Biochemist: The target is small ribosomal subunit protein uS5: MAEQAANTTPRAEGRRPRSPRGGRRDDRRNVRDDAPKEFEELVINIDRVSRVVKGGRRFRFKALVVVGNRKDKVGVGVAKGADVQAAVAKATSVAKKHLITLPLNGETIPHDSEVKFSGARVLIKPAAPGTGIIAGGVVRQIIGVTGVRNLLTKSLGSTNKVNIAYATIEALKSLVPREEWLNAQPVKKAAKKEAK

The starting nanobody, numbered sequentially, is: QVQLVESGGGLVQAGGSLRLSCAASGRTDGILPMGWFRQAPGKEREFVAVVPWGGSSTDYAHSVKGRFTISRDNAKNTVYLQMNSLKPEDTAVYYCAVLRREGDNTRETYWGQGTQVTVSS

Predicted structure:
Amino acid sequence: MAEQAANTTPRAEGRRPRSPRGGRRDDRRNVRDDAPKEFEELVINIDRVSRVVKGGRRFRFKALVVVGNRKDKVGVGVAKGADVQAAVAKATSVAKKHLITLPLNGETIPHDSEVKFSGARVLIKPAAPGTGIIAGGVVRQIIGVTGVRNLLTKSLGSTNKVNIAYATIEALKSLVPREEWLNAQPVKKAAKKEAK
Amino acid sequence: QVQLVESGGGLVQAGGSLRLSCAASGRTDGILPMGWFRQAPGKEREFVAVVPWGGSSTDYAHSVKGRFTISRDNAKNTVYLQMNSLKPEDTAVYYCAVLRREGDNTRETYWGQGTQVTVSS
């Protein structure tokens, strides 16, 4: 019984749906997924917050968003809005305006860093290939949009997600590439002081 | 804002050892890497060793690997350079340096006054 079903290959190659990536109508709802994207955007957290105004209380939403290019650019943003979509859009815009460039050493960072921000403490350390990202949720989400693939982290103190995110960004800002250290030079103050 | 005080230099015979110390004071809360440079007479200042915050990613100039060891004590904001198997070529003024973060994307290097190390044959 030769399986002539070879001609019925499930791949239907002769009439390949040329739709990008999908071939179902649901795939078209956001075909921007197929276009080159400069930055990935990820919502880390949404909180409903209350605000005291004339006439009582009003509720707003606070969004924490991270953006990155899966290489050396990353930013976080926090914003409030009347609804979730507005808060997220504002937070995303803030994140893109405050991008930082982190130095990479292969698929890890060049050295350890520990930073405190508003009670949150974040420690990051280089890791060998194969270690993966050892991080709590907020830190992992931020590192995940960068080019870092191997990292050891520890989050201490505050469990506030916004403070942890800012502490993480501050820890990344603290990284110094070896070349910058090697090129450090004294200011010419010594020449003036030798005038005696 | 950061003051650096070096100590431990001096005259030593080839093959000997010295331990340099550098204590940072003032605005120490933003100090990142600490380390050492040296400048021999008639030469440019050159990198010797660096230890970042946390102390696990030390680095050395090739000329001193295996002979010099850098370490730091963060409680005292102090960096050390243990120099073993000294050679006449190690003769130089040794400068402590720290890099402190000043703003979002800015860092400033602070330097000590230097301490003389002389290695006689």
């Amino acid at each position: 019984m030769a399986e002539q079903a070879a001609n019925t290959t499930p791949r239907a190659e002769g009439r390949r749906p040329r739709s990008p990536r999908g071939g179902r109508r649901d795939d078209r709802r956001n075909v921007r997924d197929d276009a080159p994207k400069e930055f990935e955007e990820l919502v880390i957290n949404i909180d409903r917050v209350s605000r005291v105004v004339k006439g009582g209380r009003r509720f707003r939403f606070k969004a924490l968003v991270v953006v990155g290019n899966r290489k050396d650019k990353v930013g976080v943003g926090v914003a409030k809005g009347a609804d979730v979509q507005a808060a997220v859009a504002k937070a995303t815009s803030v994140a893109k305006k405050h991008l930082i460039t982190l130095p990479l050493n292969g698929e890890t960072i060049p050295h350890d860093s520990e930073v405190k921000f508003s009670g949150a403490r974040v420690l990051i350390k280089p890791a060998a290939p194969g270690t993966g990202i050892i991080a709590g949720g907020v830190v992992r989400q931020i590192i995940g949009v960068t080019g870092v693939r191997n990292l050891l982290t520890k989050s201490l103190g505050s469990t506030n997600k916004v403070n942890i995110a800012y502490a993480t960004i501050e820890a990344l800002k603290s990284l110094v590439p070896r070349e910058e250290w090697l090129n450090a030079q004294p200011v010419k103050k010594a020449a003036k002081k030798e005038a005696k | 804002q950061v003051q650096l005080v070096e100590s431990g230099g001096g005259l030593v015979q080839a093959g000997g050892s010295l331990r340099l110390s550098c204590a940072a004071s003032g605005r120490t809360d933003g100090i990142l890497p600490m380390g050492w440079f040296r400048q021999a007479p008639g030469k440019e200042r050159e990198f010797v060793a660096v230890v970042p915050w946390g102390g696990s990613s030390t680095d050395y100039a090739h000329s001193v690997k295996g002979r010099f060891t850098i370490s730091r004590d963060n409680a005292k904001n102090t960096v050390y350079l243990q120099m073993n198997s000294l050679k006449p070529e190690d003769t130089a003024v040794y400068y402590c340096a720290v890099l402190r973060r000043e703003g979002d994307n800015t860092r400033e290097t602070y330097w000590g006054q230097g301490t003389q190390v002389t290695v006689s044959s």

Where does it sit?

Structural biologist: On a patch around the target's H111, V176 and W181, bordered by charged D112, K173, R178 and E180. All structures and binding outcomes here are computed, not measured.

Biochemist: Would you say G to R at position 54 pushes the nanobody's affinity up or down?

Structural biologist: Far down, by prediction. G54 in CDR2 grazes target D112. The mutant cannot be placed reliably, so contacts offer no explanation.

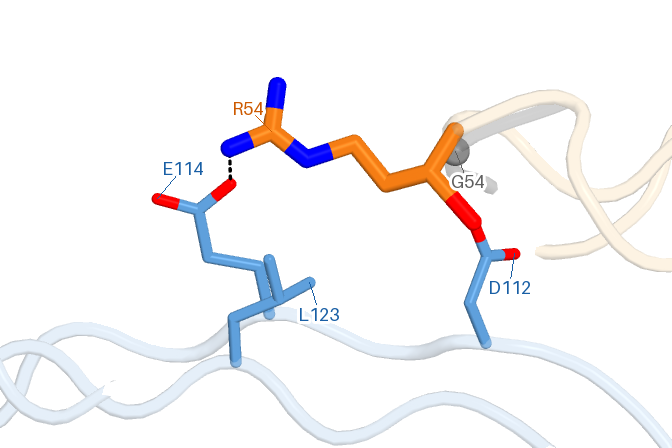
G to R at 54, with the old residue gray, the new orange, and target D112, E114 and L123 blue. Only one of the repeated predictions is pictured each time, with dashes for its possible hydrogen bonds; a bond that most other predictions lack is treated as absent in the text.

Biochemist: How do L to P at 32, P to A at 52, L to N at 99 and D to I at 104 change affinity?

Structural biologist: They are predicted to lower it. No dependable pose emerges, but replacing two leucines against target V176 and a salt bridge to K173 plausibly hurts.

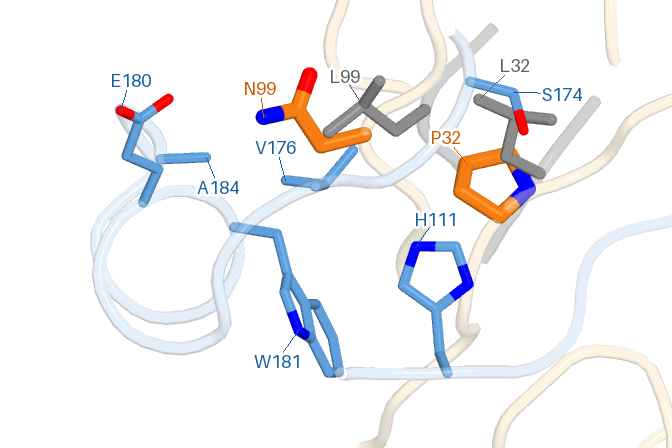
L to N at 99 and L to P at 32, near target V176 and W181.

Biochemist: Do P to A at 52 and G to L at 55 undermine the parent sequence?

Structural biologist: Yes, predicted binding falls. Alanine keeps target H111 and adds W181, while position 55 still only skims D112. Binder R101 stops packing against target K173, a possible cost.

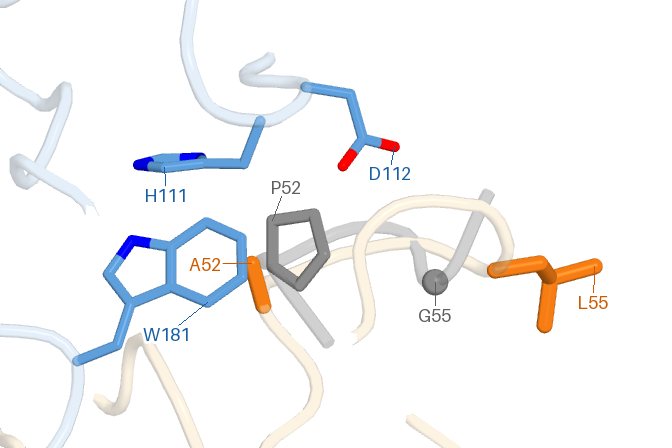
P to A at 52 and G to L at 55, near target H111, D112 and W181.

Biochemist: Should I prioritize R to D at position 101?

Structural biologist: No, expected binding drops. This CDR3 arginine pairs with target E170 and rests against K173. Aspartate might repel E170, though the mutant's placement is uncertain.

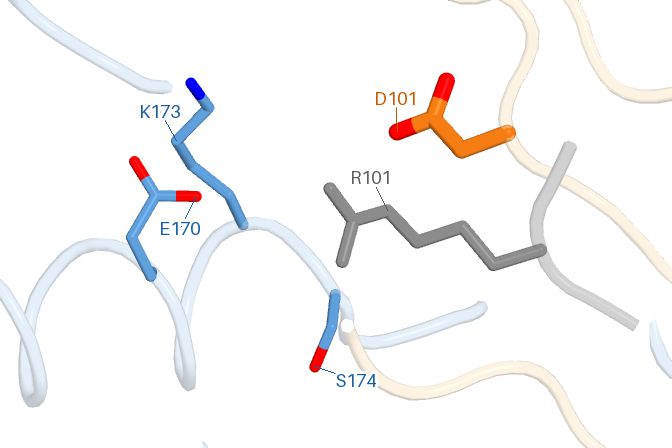
R to D at 101, near target E170 and K173.

Biochemist: Characterise the outcome of D to W at 59 with R to P at 107.

Structural biologist: Impaired binding, as modelled. There is no trustworthy pose, but the mutations remove the salt-bridge partners of target R178 and E180.

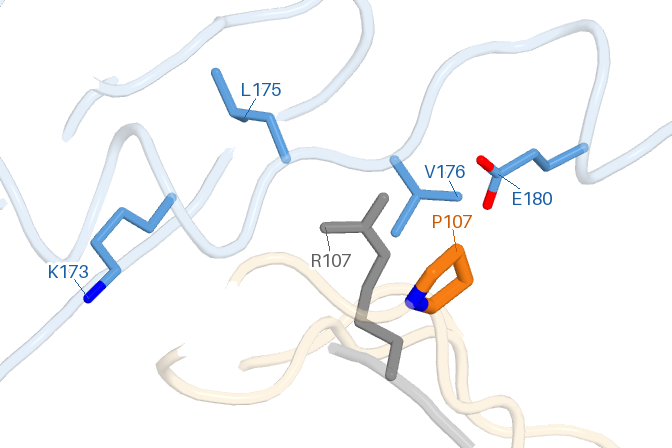
R to P at 107, near target V176 and E180.

Biochemist: Up or down for P to L at 33, L to K at 99, R to P at 107 and E to Y at 108?

Structural biologist: Predicted affinity goes up, making this the parent sequence. In a shifted pose, L33 adds target H111, K99 leaves target W181, and P107 trades target E180 for N183 and V187. Unlike the glutamate, Y108 lies against target W181 and hydrogen-bonds to its backbone. That may help, but this trial isolates no single mutation.

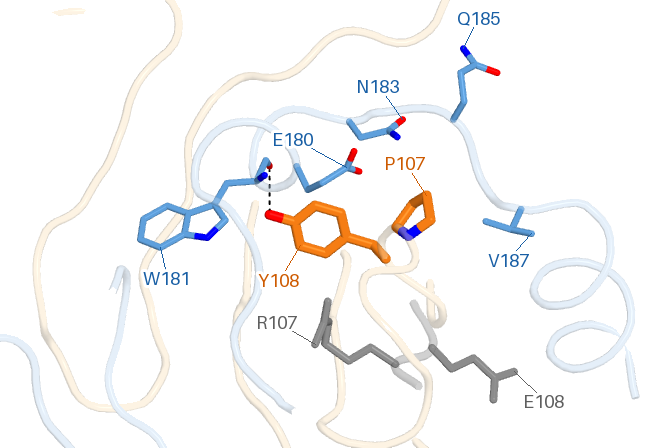
R to P at 107 and E to Y at 108, overlaid near target W181 and N183.

Biochemist: What do P to W at 52 and D to Y at 59 do to affinity?

Structural biologist: They lower it sharply in the prediction. Tryptophan meets the same target residues as proline, H111 and W181, while tyrosine gains L182 but forfeits the R178 salt bridge. The added bulk may drive the accompanying pose shift.

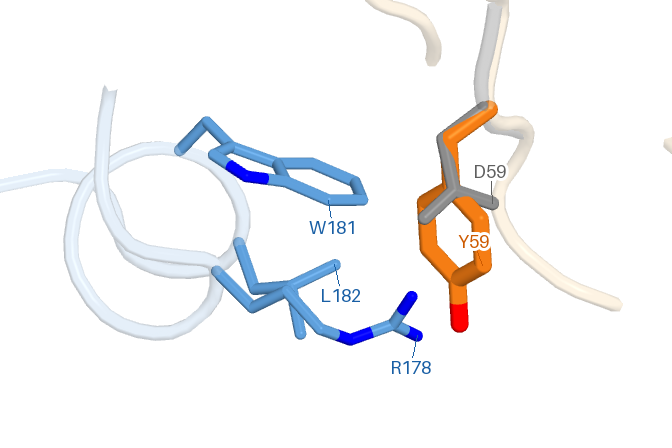
D to Y at 59, overlaid near target R178, W181 and L182.

Biochemist: Do L to N at 32, G to N at 55, N to L at 105 and P to N at 107 weaken the parent sequence?

Structural biologist: Yes, computed binding declines. N32 leaves target H111 but reaches V176 and the S174 backbone. N107 loses proline's packing against target N183 and V187, a possible cost, while positions 55 and 105 remain peripheral.

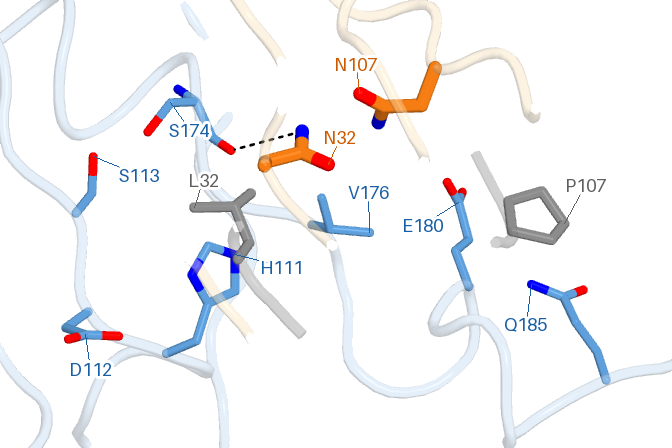
L to N at 32 and P to N at 107, near target H111, S174 and V176.

Biochemist: Do P to A at 52 and G to R at 54 deserve priority?

Structural biologist: Yes, predicted binding rises, and both carry forward. A52 keeps target W181 and releases H111, while R54 exchanges a backbone hydrogen bond to target D112 for packing against V115. Both mutations featured in earlier losses, so their value apparently depends on the surrounding sequence.

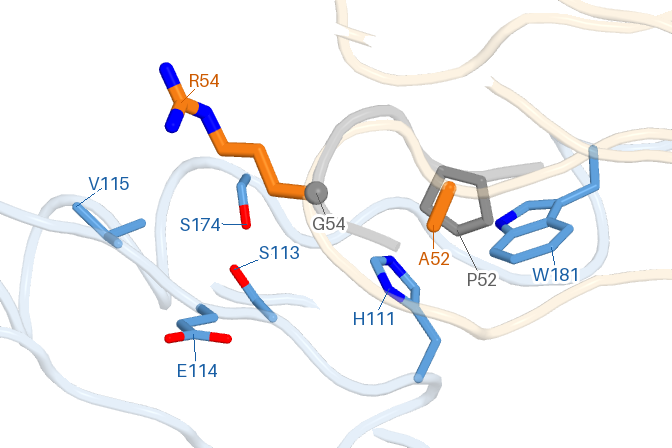
G to R at 54 and P to A at 52, overlaid near target V115 and W181.

Biochemist: Describe the outcome of L to M at 33, T to E at 58, R to Y at 101 and Y to I at 108.

Structural biologist: Greatly impaired binding is predicted. Methionine retains target V176 and W181, but the other three make no stable contact. Losing arginine's packing on target K173 and tyrosine's hold on W181 may be responsible.

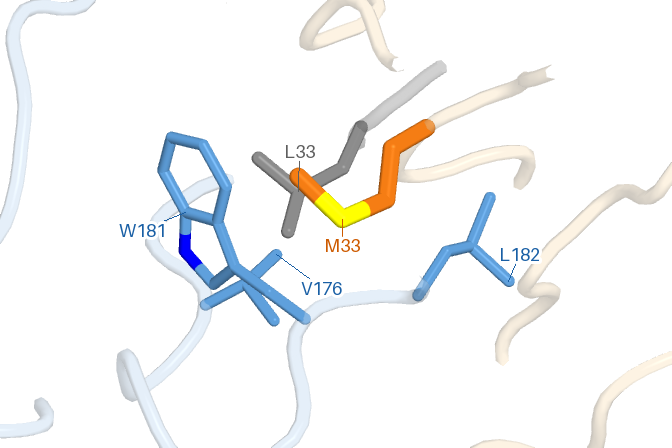
L to M at 33, near target V176, W181 and L182.

Biochemist: Which way does affinity move with L to R at 32, G to L at 55, S to V at 57 and N to L at 105?

Structural biologist: Steeply down, as modelled, with no reliable pose. Valine cannot reproduce serine's side-chain hydrogen bonds to target D112, and arginine puts charge where leucine meets V176. Either could matter.

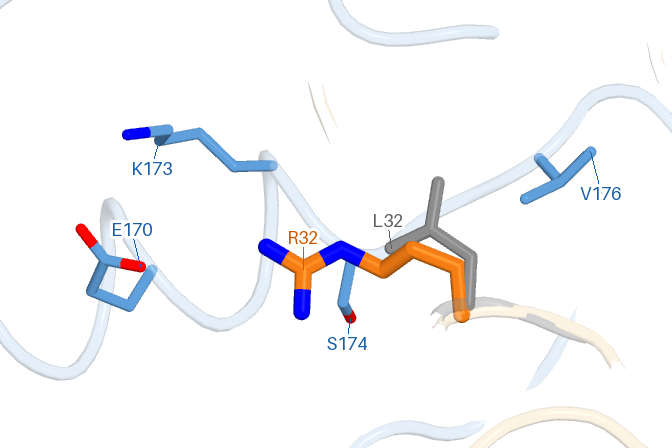
L to R at 32, laid onto the parent pose near target S174 and V176.

Biochemist: How does affinity respond to L to N at 32 and L to Q at 33?

Structural biologist: It is predicted to plunge, and the pose differs. N32 loses target S174, and Q33 loses target V176 despite gaining a hydrogen bond to the L182 backbone. This part of CDR1 seems to need hydrophobic side chains.

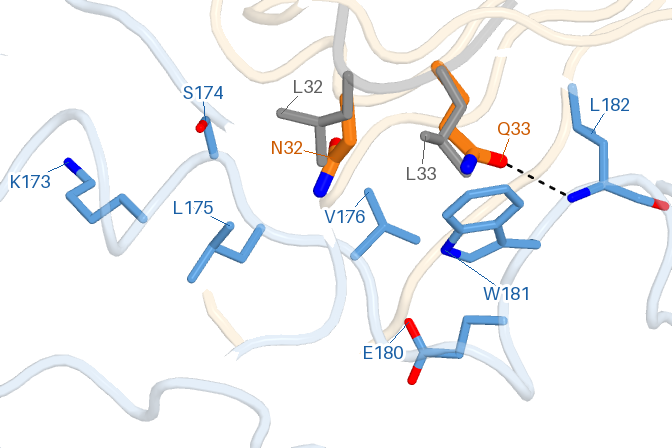
L to Q at 33 and L to N at 32, near target V176, W181 and L182.

Biochemist: Does P to R at position 107 undermine the parent sequence?

Structural biologist: No, it improves predicted binding and is kept. Proline only brushes the target, whereas the restored arginine lies along target V176 and P177 and forms a salt bridge with E180. Its long stem and charged tip seem to suit a hydrophobic patch with an acidic edge.

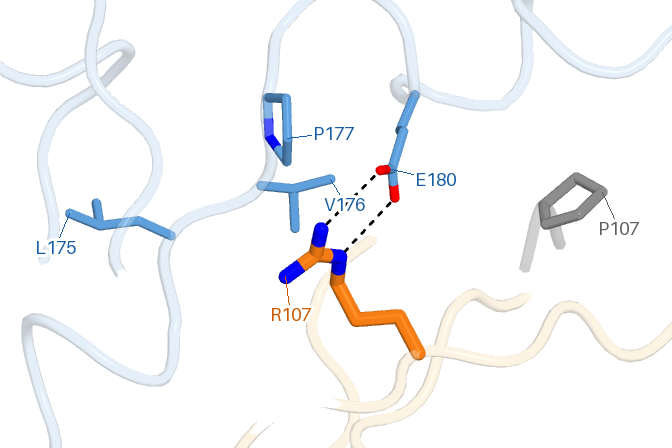
P to R at 107, overlaid near target V176, P177 and E180.

Biochemist: Should I favor A to I at 52 with T to Y at 58?

Structural biologist: No particular reason to; expected binding is about the same, so the parent sequence stays. Isoleucine adds target H111 to W181, while position 58 remains disengaged. Gains and losses elsewhere may cancel.

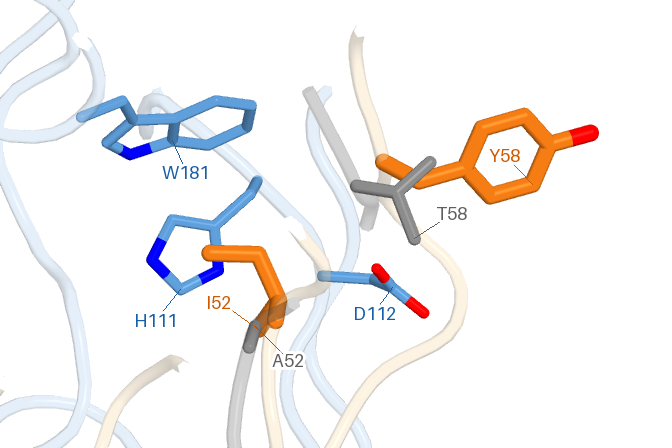
A to I at 52 and T to Y at 58, near target H111 and W181.

Biochemist: Characterise G to W at 35, A to S at 97, R to Q at 101 and N to K at 105.

Structural biologist: Much weaker predicted binding. Tryptophan reaches target W181 and A184, and S97 loses only a glancing contact. However, Q101 scarcely reaches target K173 and K105 loses the hydrogen bond to target T101, perhaps outweighing the new packing.

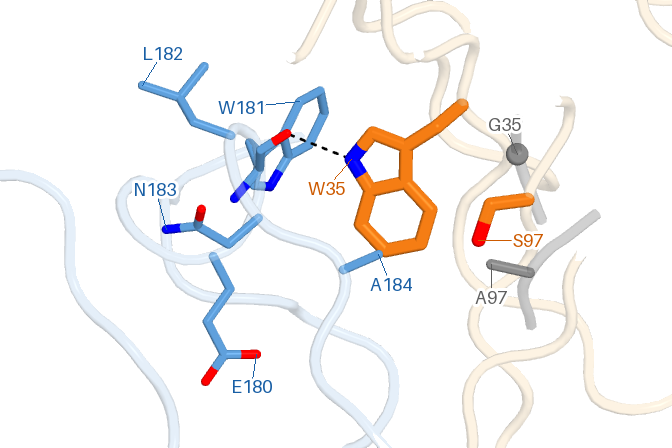
G to W at 35 and A to S at 97, near target W181, L182 and A184.

Biochemist: Your opinion on L to Q at 32, L to I at 33, S to D at 57 and R to A at 101: up or down?

Structural biologist: Predicted affinity is far down, in a different pose. D57 swaps hydrogen bonds to target D112 for a salt bridge with R178. Positions 32, 33 and 101 lose target V176, L182 and K173 respectively, and the new charge pair apparently cannot compensate.

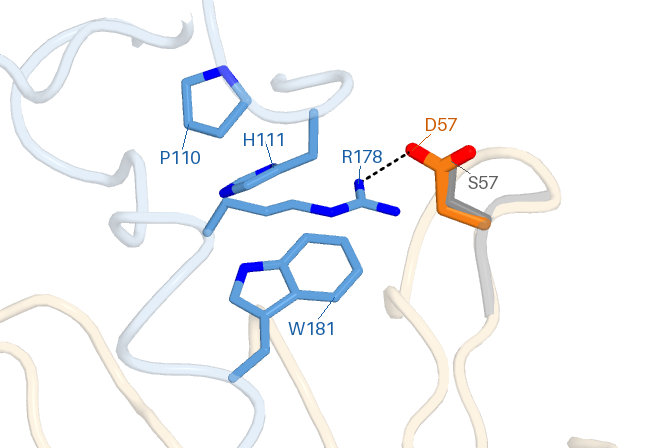
S to D at 57, overlaid near target R178 and W181.

Biochemist: How do G to N at 30, R to S at 54, K to R at 99 and E to D at 102 affect affinity?

Structural biologist: The computed drop is large. S54 bonds to the target's D112 backbone but abandons V115 and S174, while R99 leaves target L182 for V176 and E180. Positions 30 and 102 make no lasting contact, so lost packing is a likelier cause.

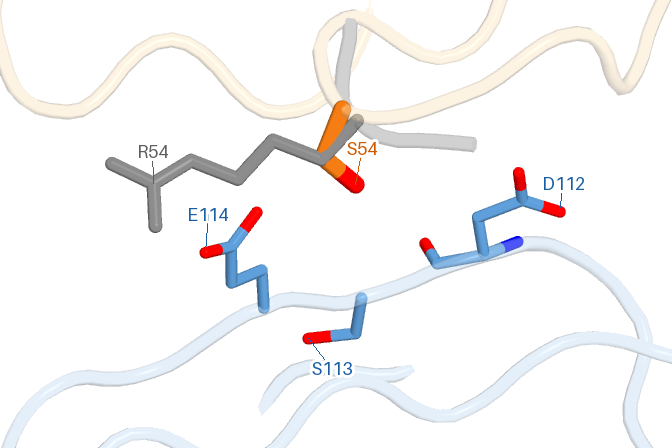
R to S at 54, overlaid near target D112, S113 and E114.

Biochemist: Do G to A at 35 and R to T at 101 set the parent sequence back?

Structural biologist: Yes, severely, by prediction. Alanine loses glycine's faint contact with target L182, and threonine loses arginine's packing against K173, perhaps because it is too short.

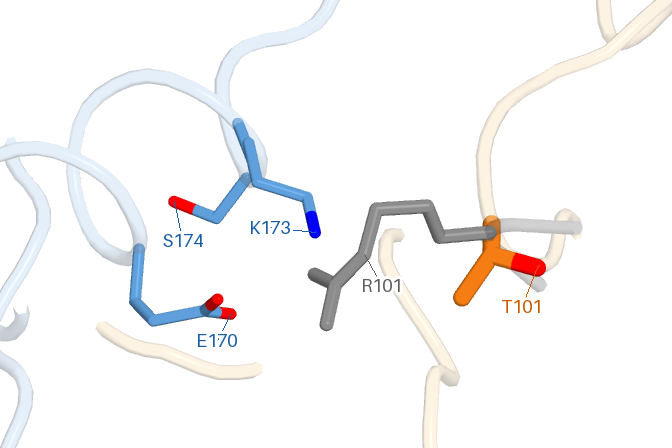
R to T at 101, near target E170, K173 and S174.

Biochemist: Which design comes out best?

Structural biologist: The one from trial 13, predicted to bind far better than the start. It carries L33, A52, R54, K99 and Y108, with R107 restored: QVQLVESGGGLVQAGGSLRLSCAASGRTDGILLMGWFRQAPGKEREFVAVVAWRGSSTDYAHSVKGRFTISRDNAKNTVYLQMNSLKPEDTAVYYCAVKRREGDNTRYTYWGQGTQVTVSS

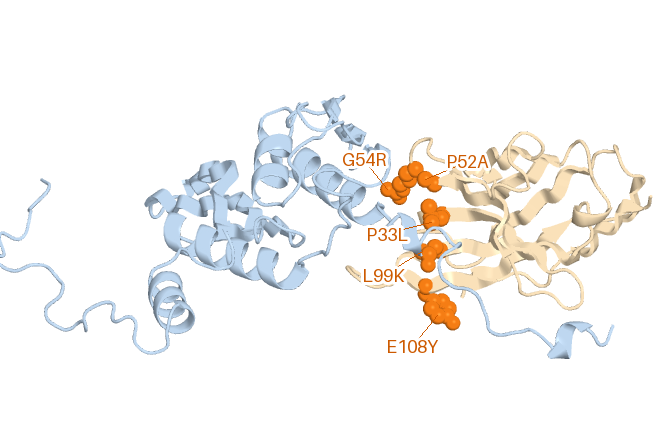
The final complex, target pale blue and binder pale orange, with side chains that differ from the start as orange spheres.

Biochemist: So what does this target want?

Structural biologist: The predictions favor hydrophobic cover for target V176, W181 and L182, supplied by binder L32, L33, F37 and V50, with alanine or isoleucine at 52. Around that core, they favor serines at 56 and 57 hydrogen-bonding to target D112, N105 bonding to target T101, and long arginines at 54, 101 and 107 reaching target V115, K173 and E180 respectively.

They disfavor making both CDR1 leucines polar, or putting large aromatics at 52 and 59 together. Every replacement of binder L32, S57, R101 or N105 also fares worse, although only R101 is changed alone. A new salt bridge seems a poor trade when it costs established packing.